The binder covers a largely acidic surface on a flavodoxin-like domain-containing protein from Lactobacillaceae. On one side, a helical stretch displays a row of aspartates and glutamates. Beside it, loops and a short helical segment offer tyrosines, an isoleucine and a phenylalanine among further acidic groups.

Target sequence: MNAIVVYATITGNNEAVADIIIDQLKSHDVMVTKSEISQTEVEDLQNQDIAVVVPYTYDNGSLPDEGLDFYDDLEFIDLSGTKYGVAGSGDLFYEDDYCVAVDKFDTALSNAKANKAAQNVKINLIPDKTDEAQLKKFVNDLLA

Starting design, a helical minibinder of 63 residues: MREEFRGLTKKERRKARKKEFLETYPERLERMYKRIEKNPGVKNDPELRKEAEKRFLLYYLKL

Modelled complex:
């Protein structure tokens, strides 16, 4: 079983989220590729049993700028062989725009026919122990 | 995908996006400080204010 974890981070919070997910996957003997979104092609997801996207959200619900080609390219790929989940750390400072990138990538992956296997996880700032437990459940759901 | 990007190569899209991204700097800077001013929890907490400013700077340093 193989997985790819695609992340985008500004201050390190989303890399921390990605690393917790990666460590949980590895603890279940999954082969995991850690990939920064600007270095990731959507075709990299097609050969994976599991794909996880971990995006930050910026002002006005903006997606990671370095991930916009990846996001747009999801429109043109078929991911029907891949299970997915989306998790992300945001900042409640943005109010209604909190973690909107998580929702947008969820929609884009679903439209690419990937199979949703876990509920979206939205975290405020650096993950705490409660967030780690939630991410543990998220990974268990991806592996079910 | 935005309609003006249809028919462009990936390289052309990246170039156009980089230009647009750099042009947003003054507007996003102004909007960040307006958000801080409207949020008493952030306005009155030096650590939360500093975090918002740090995120803004790092967002543009990704170029």

Every structure and outcome here is computed, and none has been confirmed by experiment. Each mutant is made from and compared with the baseline, meaning the best design so far.

## Mutant 1: K62R

The binder's Lys62, in helix 3, hydrogen-bonds to the backbone of target Thr9, lies against Ile10 and Tyr56, and forms a salt bridge with Glu66. With K62R, predicted binding comes out about equal to the baseline, so lysine stays. Arginine keeps only Glu66 of those partners, while binder Arg55 gains target Thr11, which may offset the losses.

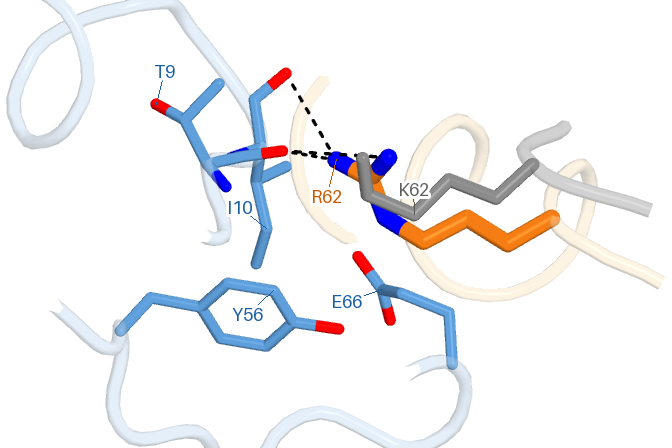
K62R, with the old side chain gray, the new one orange, and target Thr9, Ile10, Tyr56 and Glu66 blue. Here and below, any dashes link polar atoms that lie close in one sampled model; the text counts only contacts that most of the models share.

## Mutant 2: R17L

Arg17, in binder helix 1, rests on target Leu68 and bridges to Asp69 and Asp72. Should R17L be adopted, the target is expected to be held more weakly, and it is set aside. The mutant cannot be placed reliably, but leucine's inability to pair with either carboxylate is a likely cause.

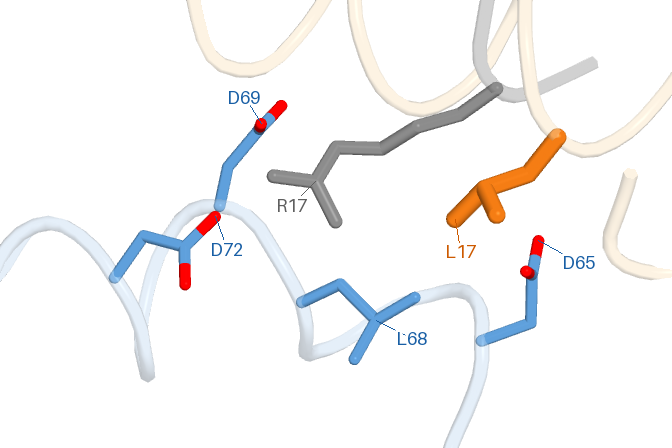
R17L laid onto the baseline pose, near target Leu68, Asp69 and Asp72.

## Mutant 3: F5Q

Phe5, in the binder's opening loop, only grazes target Asp72. The F5Q mutant's computed binding is weaker than that of the baseline, so phenylalanine remains. No dependable pose emerges, and so faint a contact does not explain the loss. The ring may instead support the binder's own structure.

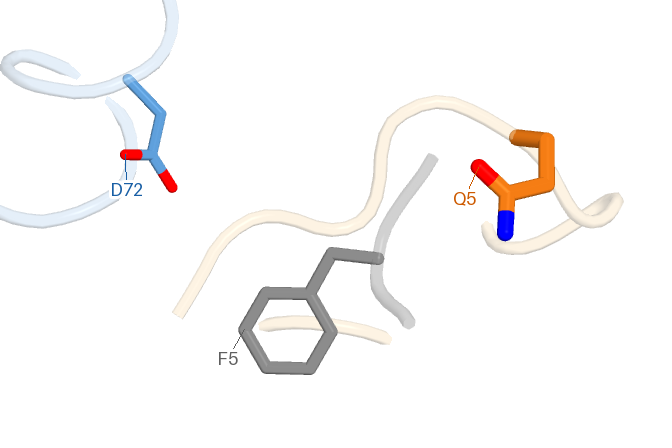
F5Q laid onto the baseline pose, beside target Asp72.

## Mutant 4: F56G

Phe56, in binder helix 3, makes only glancing contact with target Tyr58. With F56G, the modelled association seems to deteriorate, and the replacement is dropped. The mutant's placement is uncertain. Glycine removes bulk and makes a backbone more flexible, so it may unsettle the helix.

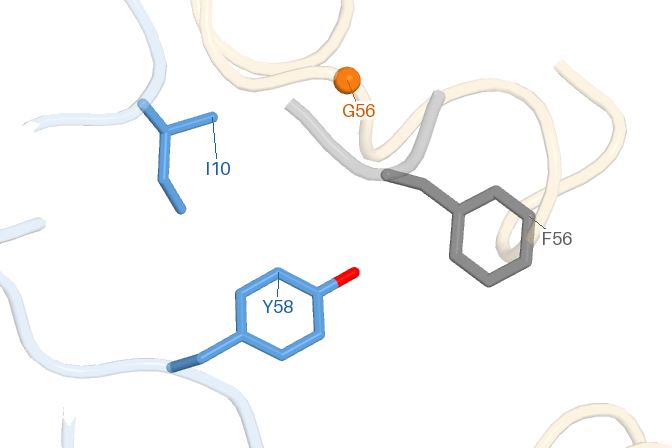
F56G laid onto the baseline pose, with target Ile10 and Tyr58.

## Mutant 5: R28Y

The binder's Arg28, in helix 1, leans on target Tyr58 and hydrogen-bonds to Ser62. With R28Y, predicted binding is essentially unaffected, and the baseline stands. The binder does take a different pose, with tyrosine against target Asp65, so the tie need not mean that the two side chains do the same job.

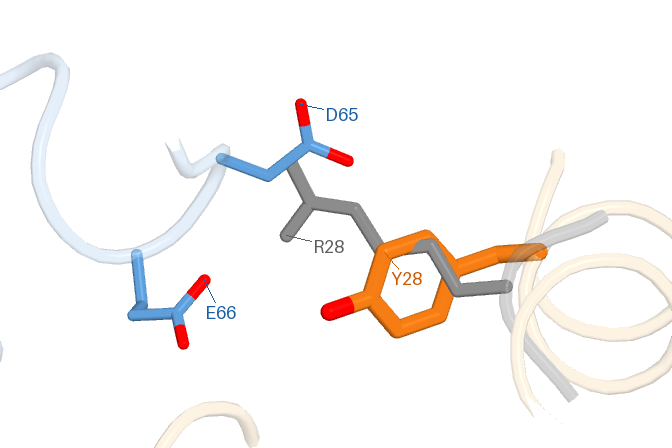
R28Y with the old binder laid onto the new pose, near target Asp65 and Glu66.

## Mutant 6: F21V

Phe21, in binder helix 1, sits against target Asp65. In a word, the prediction for F21V is neutral, and it is not kept. Valine still reaches Asp65, although binder Lys62 loses its packing against target Glu66. The aromatic ring apparently offers little over a small branched group.

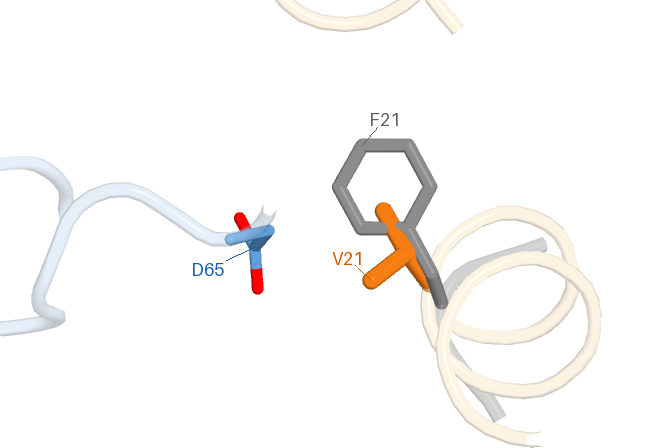
F21V beside target Asp65.

## Mutant 7: A52I

Ala52, in binder helix 3, just brushes target Phe93. With A52I, computed binding comes out level with the baseline, which is retained. Isoleucine packs against Phe93, but contacts shift elsewhere: target Asp59 gains binder Phe56 while losing packing from Arg31 and a salt bridge from Arg35. These changes may cancel.

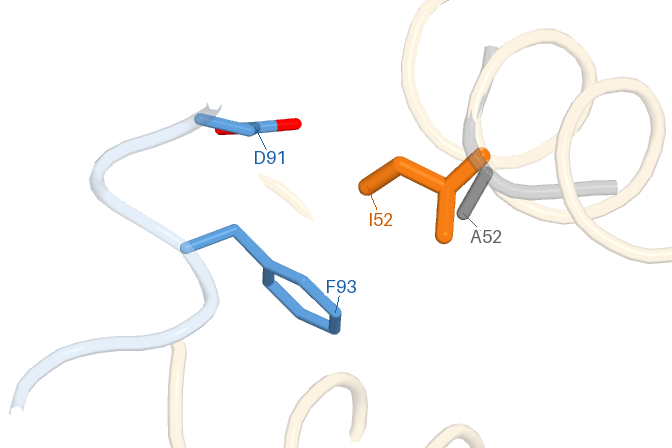
A52I with target Asp91 and Phe93.

## Mutant 8: F21M

This replacement again removes the binder's Phe21 ring from beside target Asp65. With F21M adopted, the target is predicted to be held far more tightly, and this becomes the baseline. Methionine also touches Asp65. Elsewhere, binder Glu51 gains a hydrogen bond to target Thr11, and binder Arg13 loses its bridge to target Asp73. These contacts hardly explain so large a gain, though a flexible nonpolar chain may fit better than a rigid ring or a short branch.

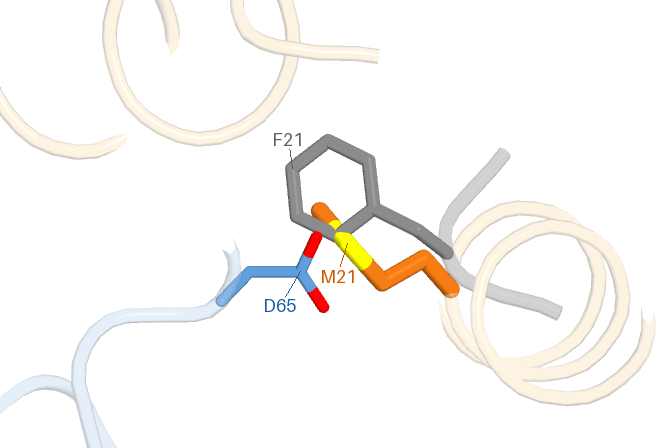
F21M beside target Asp65.

## Mutant 9: K62R

In the new baseline, binder Lys62 contacts the target's Thr9 backbone, Tyr56 and Glu66. Here the K62R mutant's predicted binding is weaker than that of the baseline, so lysine remains. Arginine preserves the hydrogen bond and salt bridge but trades Tyr56 for target Ile10, an exchange that does not clearly account for the decline.

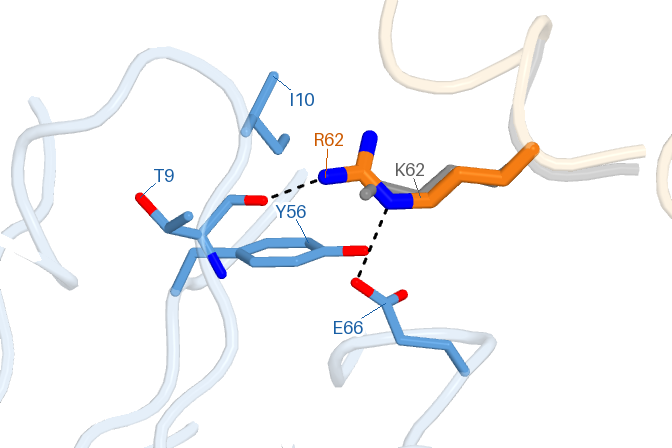
K62R among target Thr9, Ile10, Tyr56 and Glu66.

## Mutant 10: R35N

Arg35, in binder helix 1, bridges to target Asp59 and Asp97 while lying along Phe93 and Tyr94. With R35N, the computed association seems to weaken, and arginine is kept. Of those partners, asparagine retains only Phe93. It probably lacks both the reach and the charge to serve this mixed acidic and aromatic patch.

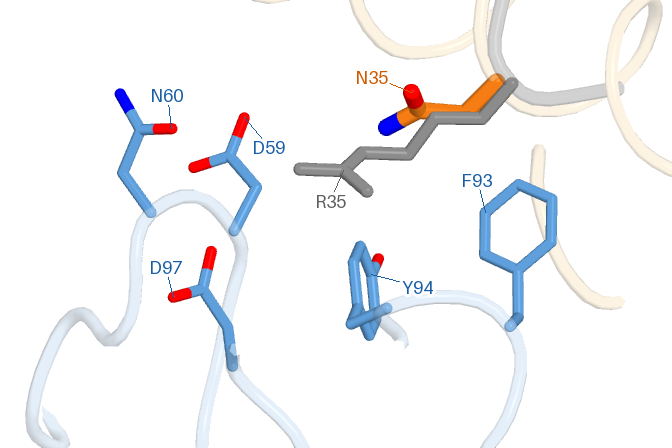
R35N with target Asp59, Phe93, Tyr94 and Asp97.

## Mutant 11: Y59P

Tyr59, in binder helix 3, touches target Ile10, Tyr56, Tyr58 and Asp65. With Y59P, predicted binding improves, and proline joins Met21 in the baseline. Proline keeps Ile10 and Tyr58. Target Tyr58 also gains a backbone hydrogen bond from binder Phe56 and packing from binder Tyr60 and Met21, the latter leaving Asp65. Proline often disrupts helices, but here its compact ring may let its neighbours close around Tyr58.

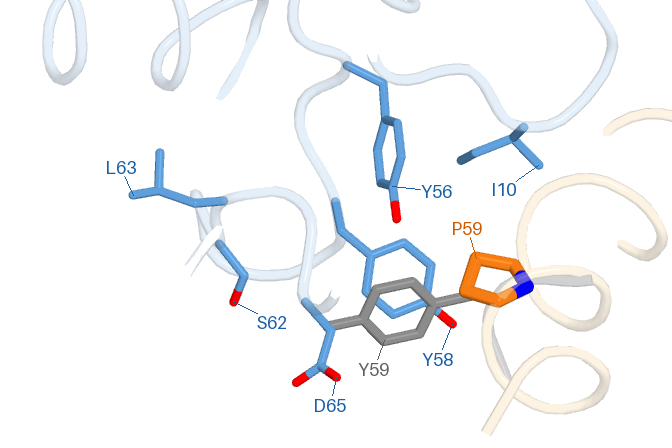
Y59P with target Ile10, Tyr56, Tyr58 and Asp65.

## Mutant 12: K54R

The binder's Lys54, in helix 3, rests against target Thr11. Summed up in a word, the prediction for K54R is worse, and lysine stays. Arginine scarcely reaches Thr11, and binder Tyr60 comes away from target Tyr58. Since the charge is unchanged, the bulkier tip may be the difficulty.

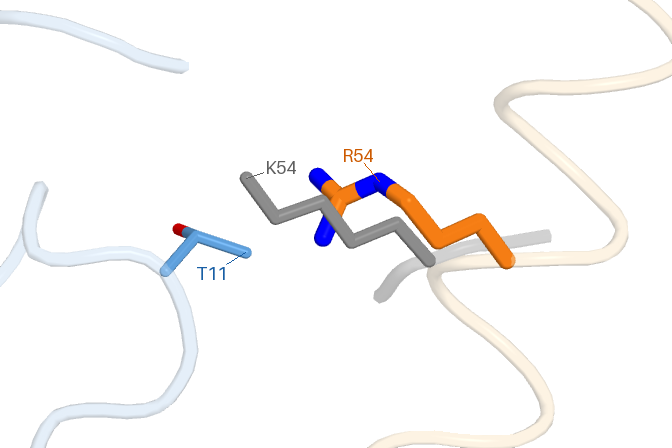
K54R beside target Thr11.

## Mutant 13: R14L

Arg14, in binder helix 1, lies against target Asp69 and forms a salt bridge with it. With R14L, modelled binding comes out far weaker than for the baseline, which stands. Leucine finds no lasting partner. Binder Arg13 takes over Asp69, but binder Arg6 and Arg55 lose their bridges to target Glu75 and Asp91, suggesting that Arg14 steadies a wider network of charges.

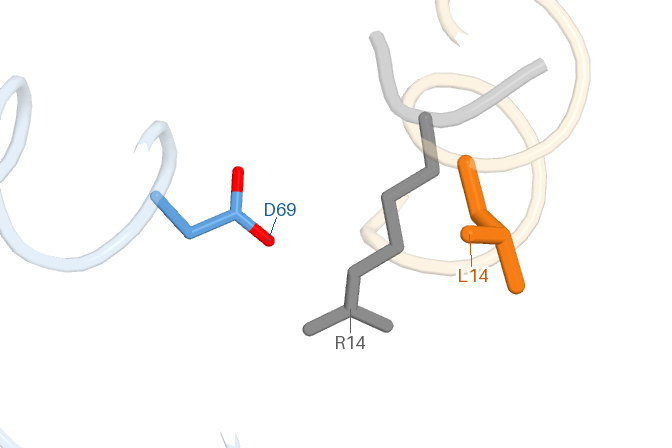
R14L beside target Asp69.

## Mutant 14: M21Q

The binder's Met21 now lies against target Tyr58. Should M21Q be adopted, the target is expected to be held much more weakly, so methionine stays. There is no trustworthy pose to inspect. Glutamine is similar in length but polar, which suggests that methionine's nonpolar character matters.

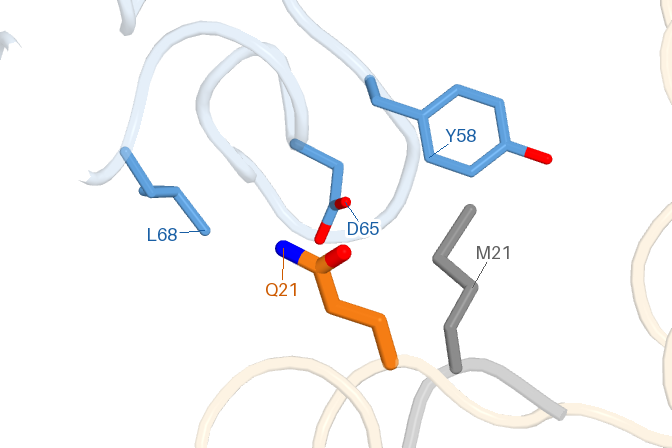
M21Q laid onto the baseline pose, near target Tyr58, Asp65 and Leu68.

## Mutant 15: R17K

Binder Arg17 still touches target Leu68 and pairs with both Asp69 and Asp72. The R17K mutant's computed binding is far weaker than that of the baseline, and it is discarded. Lysine keeps Leu68 and Asp72 but loses Asp69. Arginine's broad guanidinium group can span neighbouring carboxylates, probably explaining why neither lysine nor leucine substitutes for it.

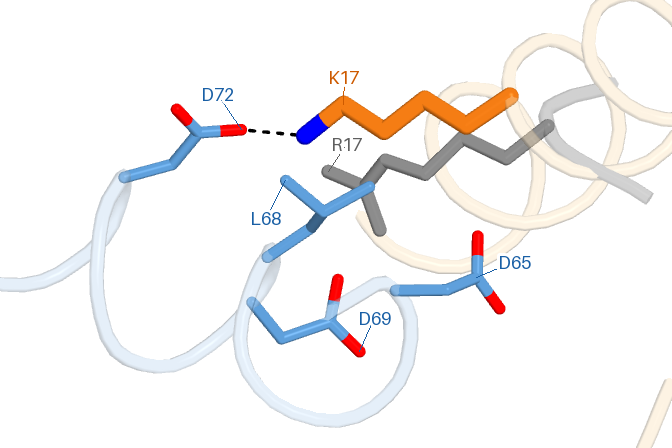
R17K with target Leu68, Asp69 and Asp72.

## Mutant 16: M21R

This replacement puts a charge where binder Met21 meets target Tyr58. With M21R, the predicted association seems to deteriorate sharply, and the baseline is unchanged. Arginine keeps Tyr58 and adds a salt bridge to target Asp65, while binder Arg28 loses its hydrogen bond to the backbone of target Asp59. As with glutamine, shielding a polar group from water here may cost more than it returns.

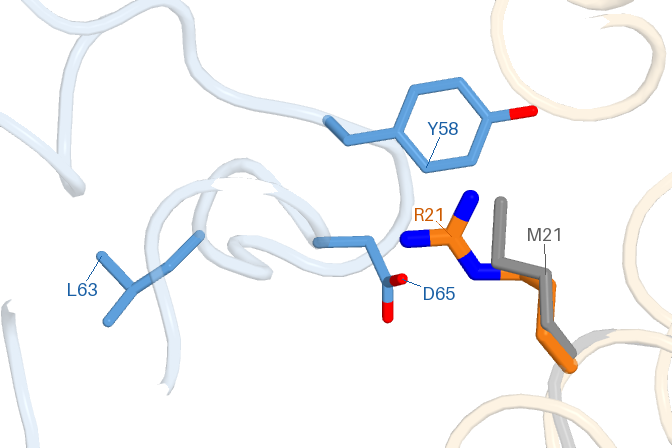
M21R with target Tyr58, Leu63 and Asp65.

## Mutant 17: P59M

The binder's Pro59 nestles against target Ile10 and Tyr58. With P59M, computed binding suffers greatly, so proline is retained. Methionine keeps both and adds target Tyr56, but binder Phe56 loses its backbone hydrogen bond to Tyr58, and binder Arg28 loses both Tyr58 and Ser62. Like the original tyrosine, a larger side chain may keep its neighbours from settling onto the target.

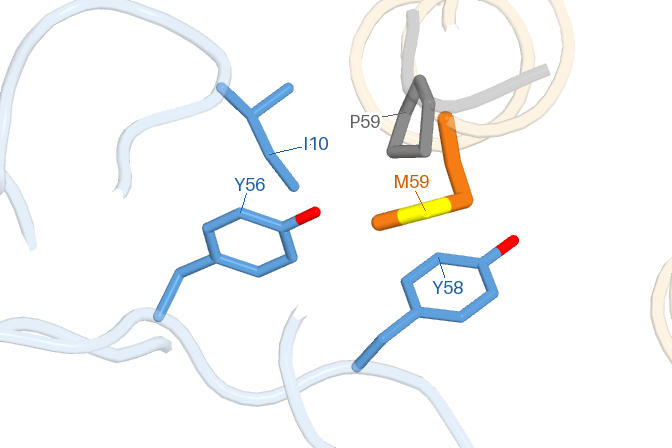
P59M with target Ile10, Tyr56 and Tyr58.

## Mutant 18: K62R

In the baseline carrying Met21 and Pro59, binder Lys62 only hydrogen-bonds to the backbone of target Thr9. In a word, the prediction for K62R is better, and it is carried forward. Arginine keeps that bond and restores the salt bridge to target Glu66. In the earlier backgrounds lysine already made this bridge, which may be why the same replacement brought no benefit there.

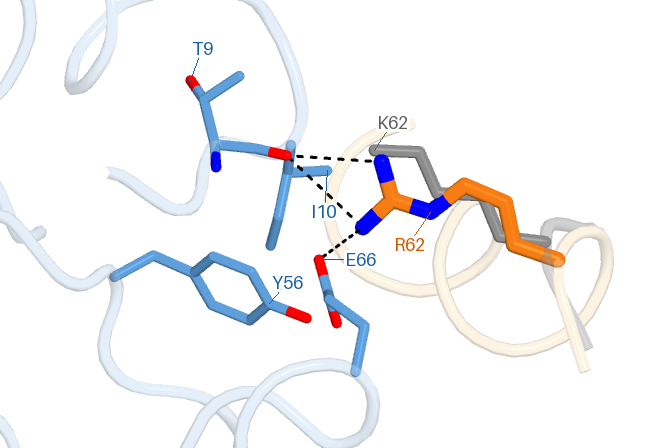
K62R near target Thr9, Ile10, Tyr56 and Glu66.

## Mutant 19: A52K

Ala52, in binder helix 3, now has no consistent contact with the target. With A52K, predicted binding comes out stronger than for the baseline, and lysine is adopted. It bridges to target Asp91 and lies along Phe93, while binder Val42 gains Phe93 and binder Arg55 hydrogen-bonds to target Thr11. Isoleucine also reached Phe93 without benefit, so the charge may be the difference, although the backgrounds differ.

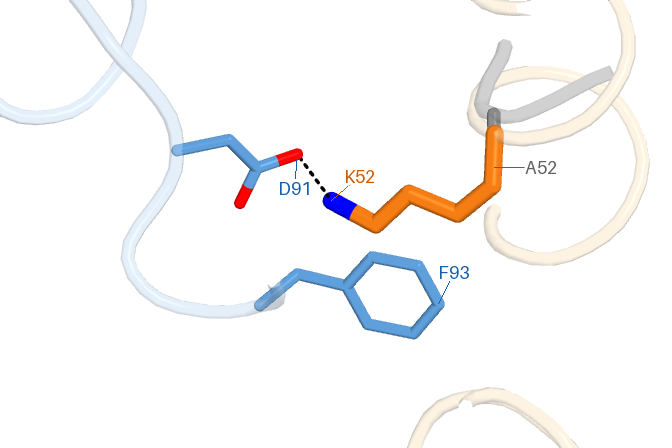
A52K with target Asp91 and Phe93.

## The resulting design

The best design overall carries F21M/A52K/Y59P/R62 in place of the starting residues, the last from K62R. It is predicted to bind far better than the starting design, and its interface is modelled with confidence.

Final sequence: MREEFRGLTKKERRKARKKEMLETYPERLERMYKRIEKNPGVKNDPELRKEKEKRFLLPYLRL

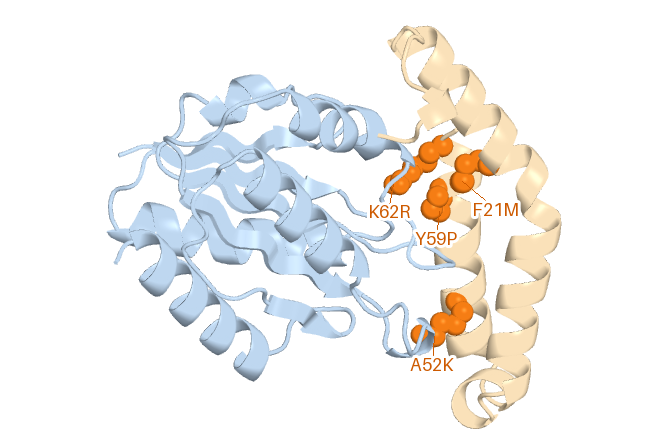
The whole final complex, with the target pale blue, the binder pale orange, and side chains that differ from the start as orange spheres.

## What this target wants

The predictions favor positive side chains along the target's acidic helix, above all binder Arg14 and Arg17 facing target Asp69 and Asp72. Further along, they favor binder Arg35, which combines a salt bridge to target Asp97 with packing against Phe93 and Tyr94. Binder Arg6, Lys10 and Arg31 also form salt bridges, but their importance is untested.

Around target Tyr58 and Ile10, the preference is for a close nonpolar fit, with flexible methionine at binder position 21 and compact proline at 59. Once those are present, the predictions favor arginine at 62 for target Glu66 and lysine at 52 for target Asp91 and Phe93, with lysine retained at 54 beside target Thr11.

In the binder, they disfavor polar or charged groups at 21, bulk at 59, glutamine or glycine in place of Phe5 or Phe56 respectively, and loss of the arginines at 14, 17 and 35. They also caution against treating lysine and arginine as interchangeable, since the preferred one depends on the position and on the rest of the design.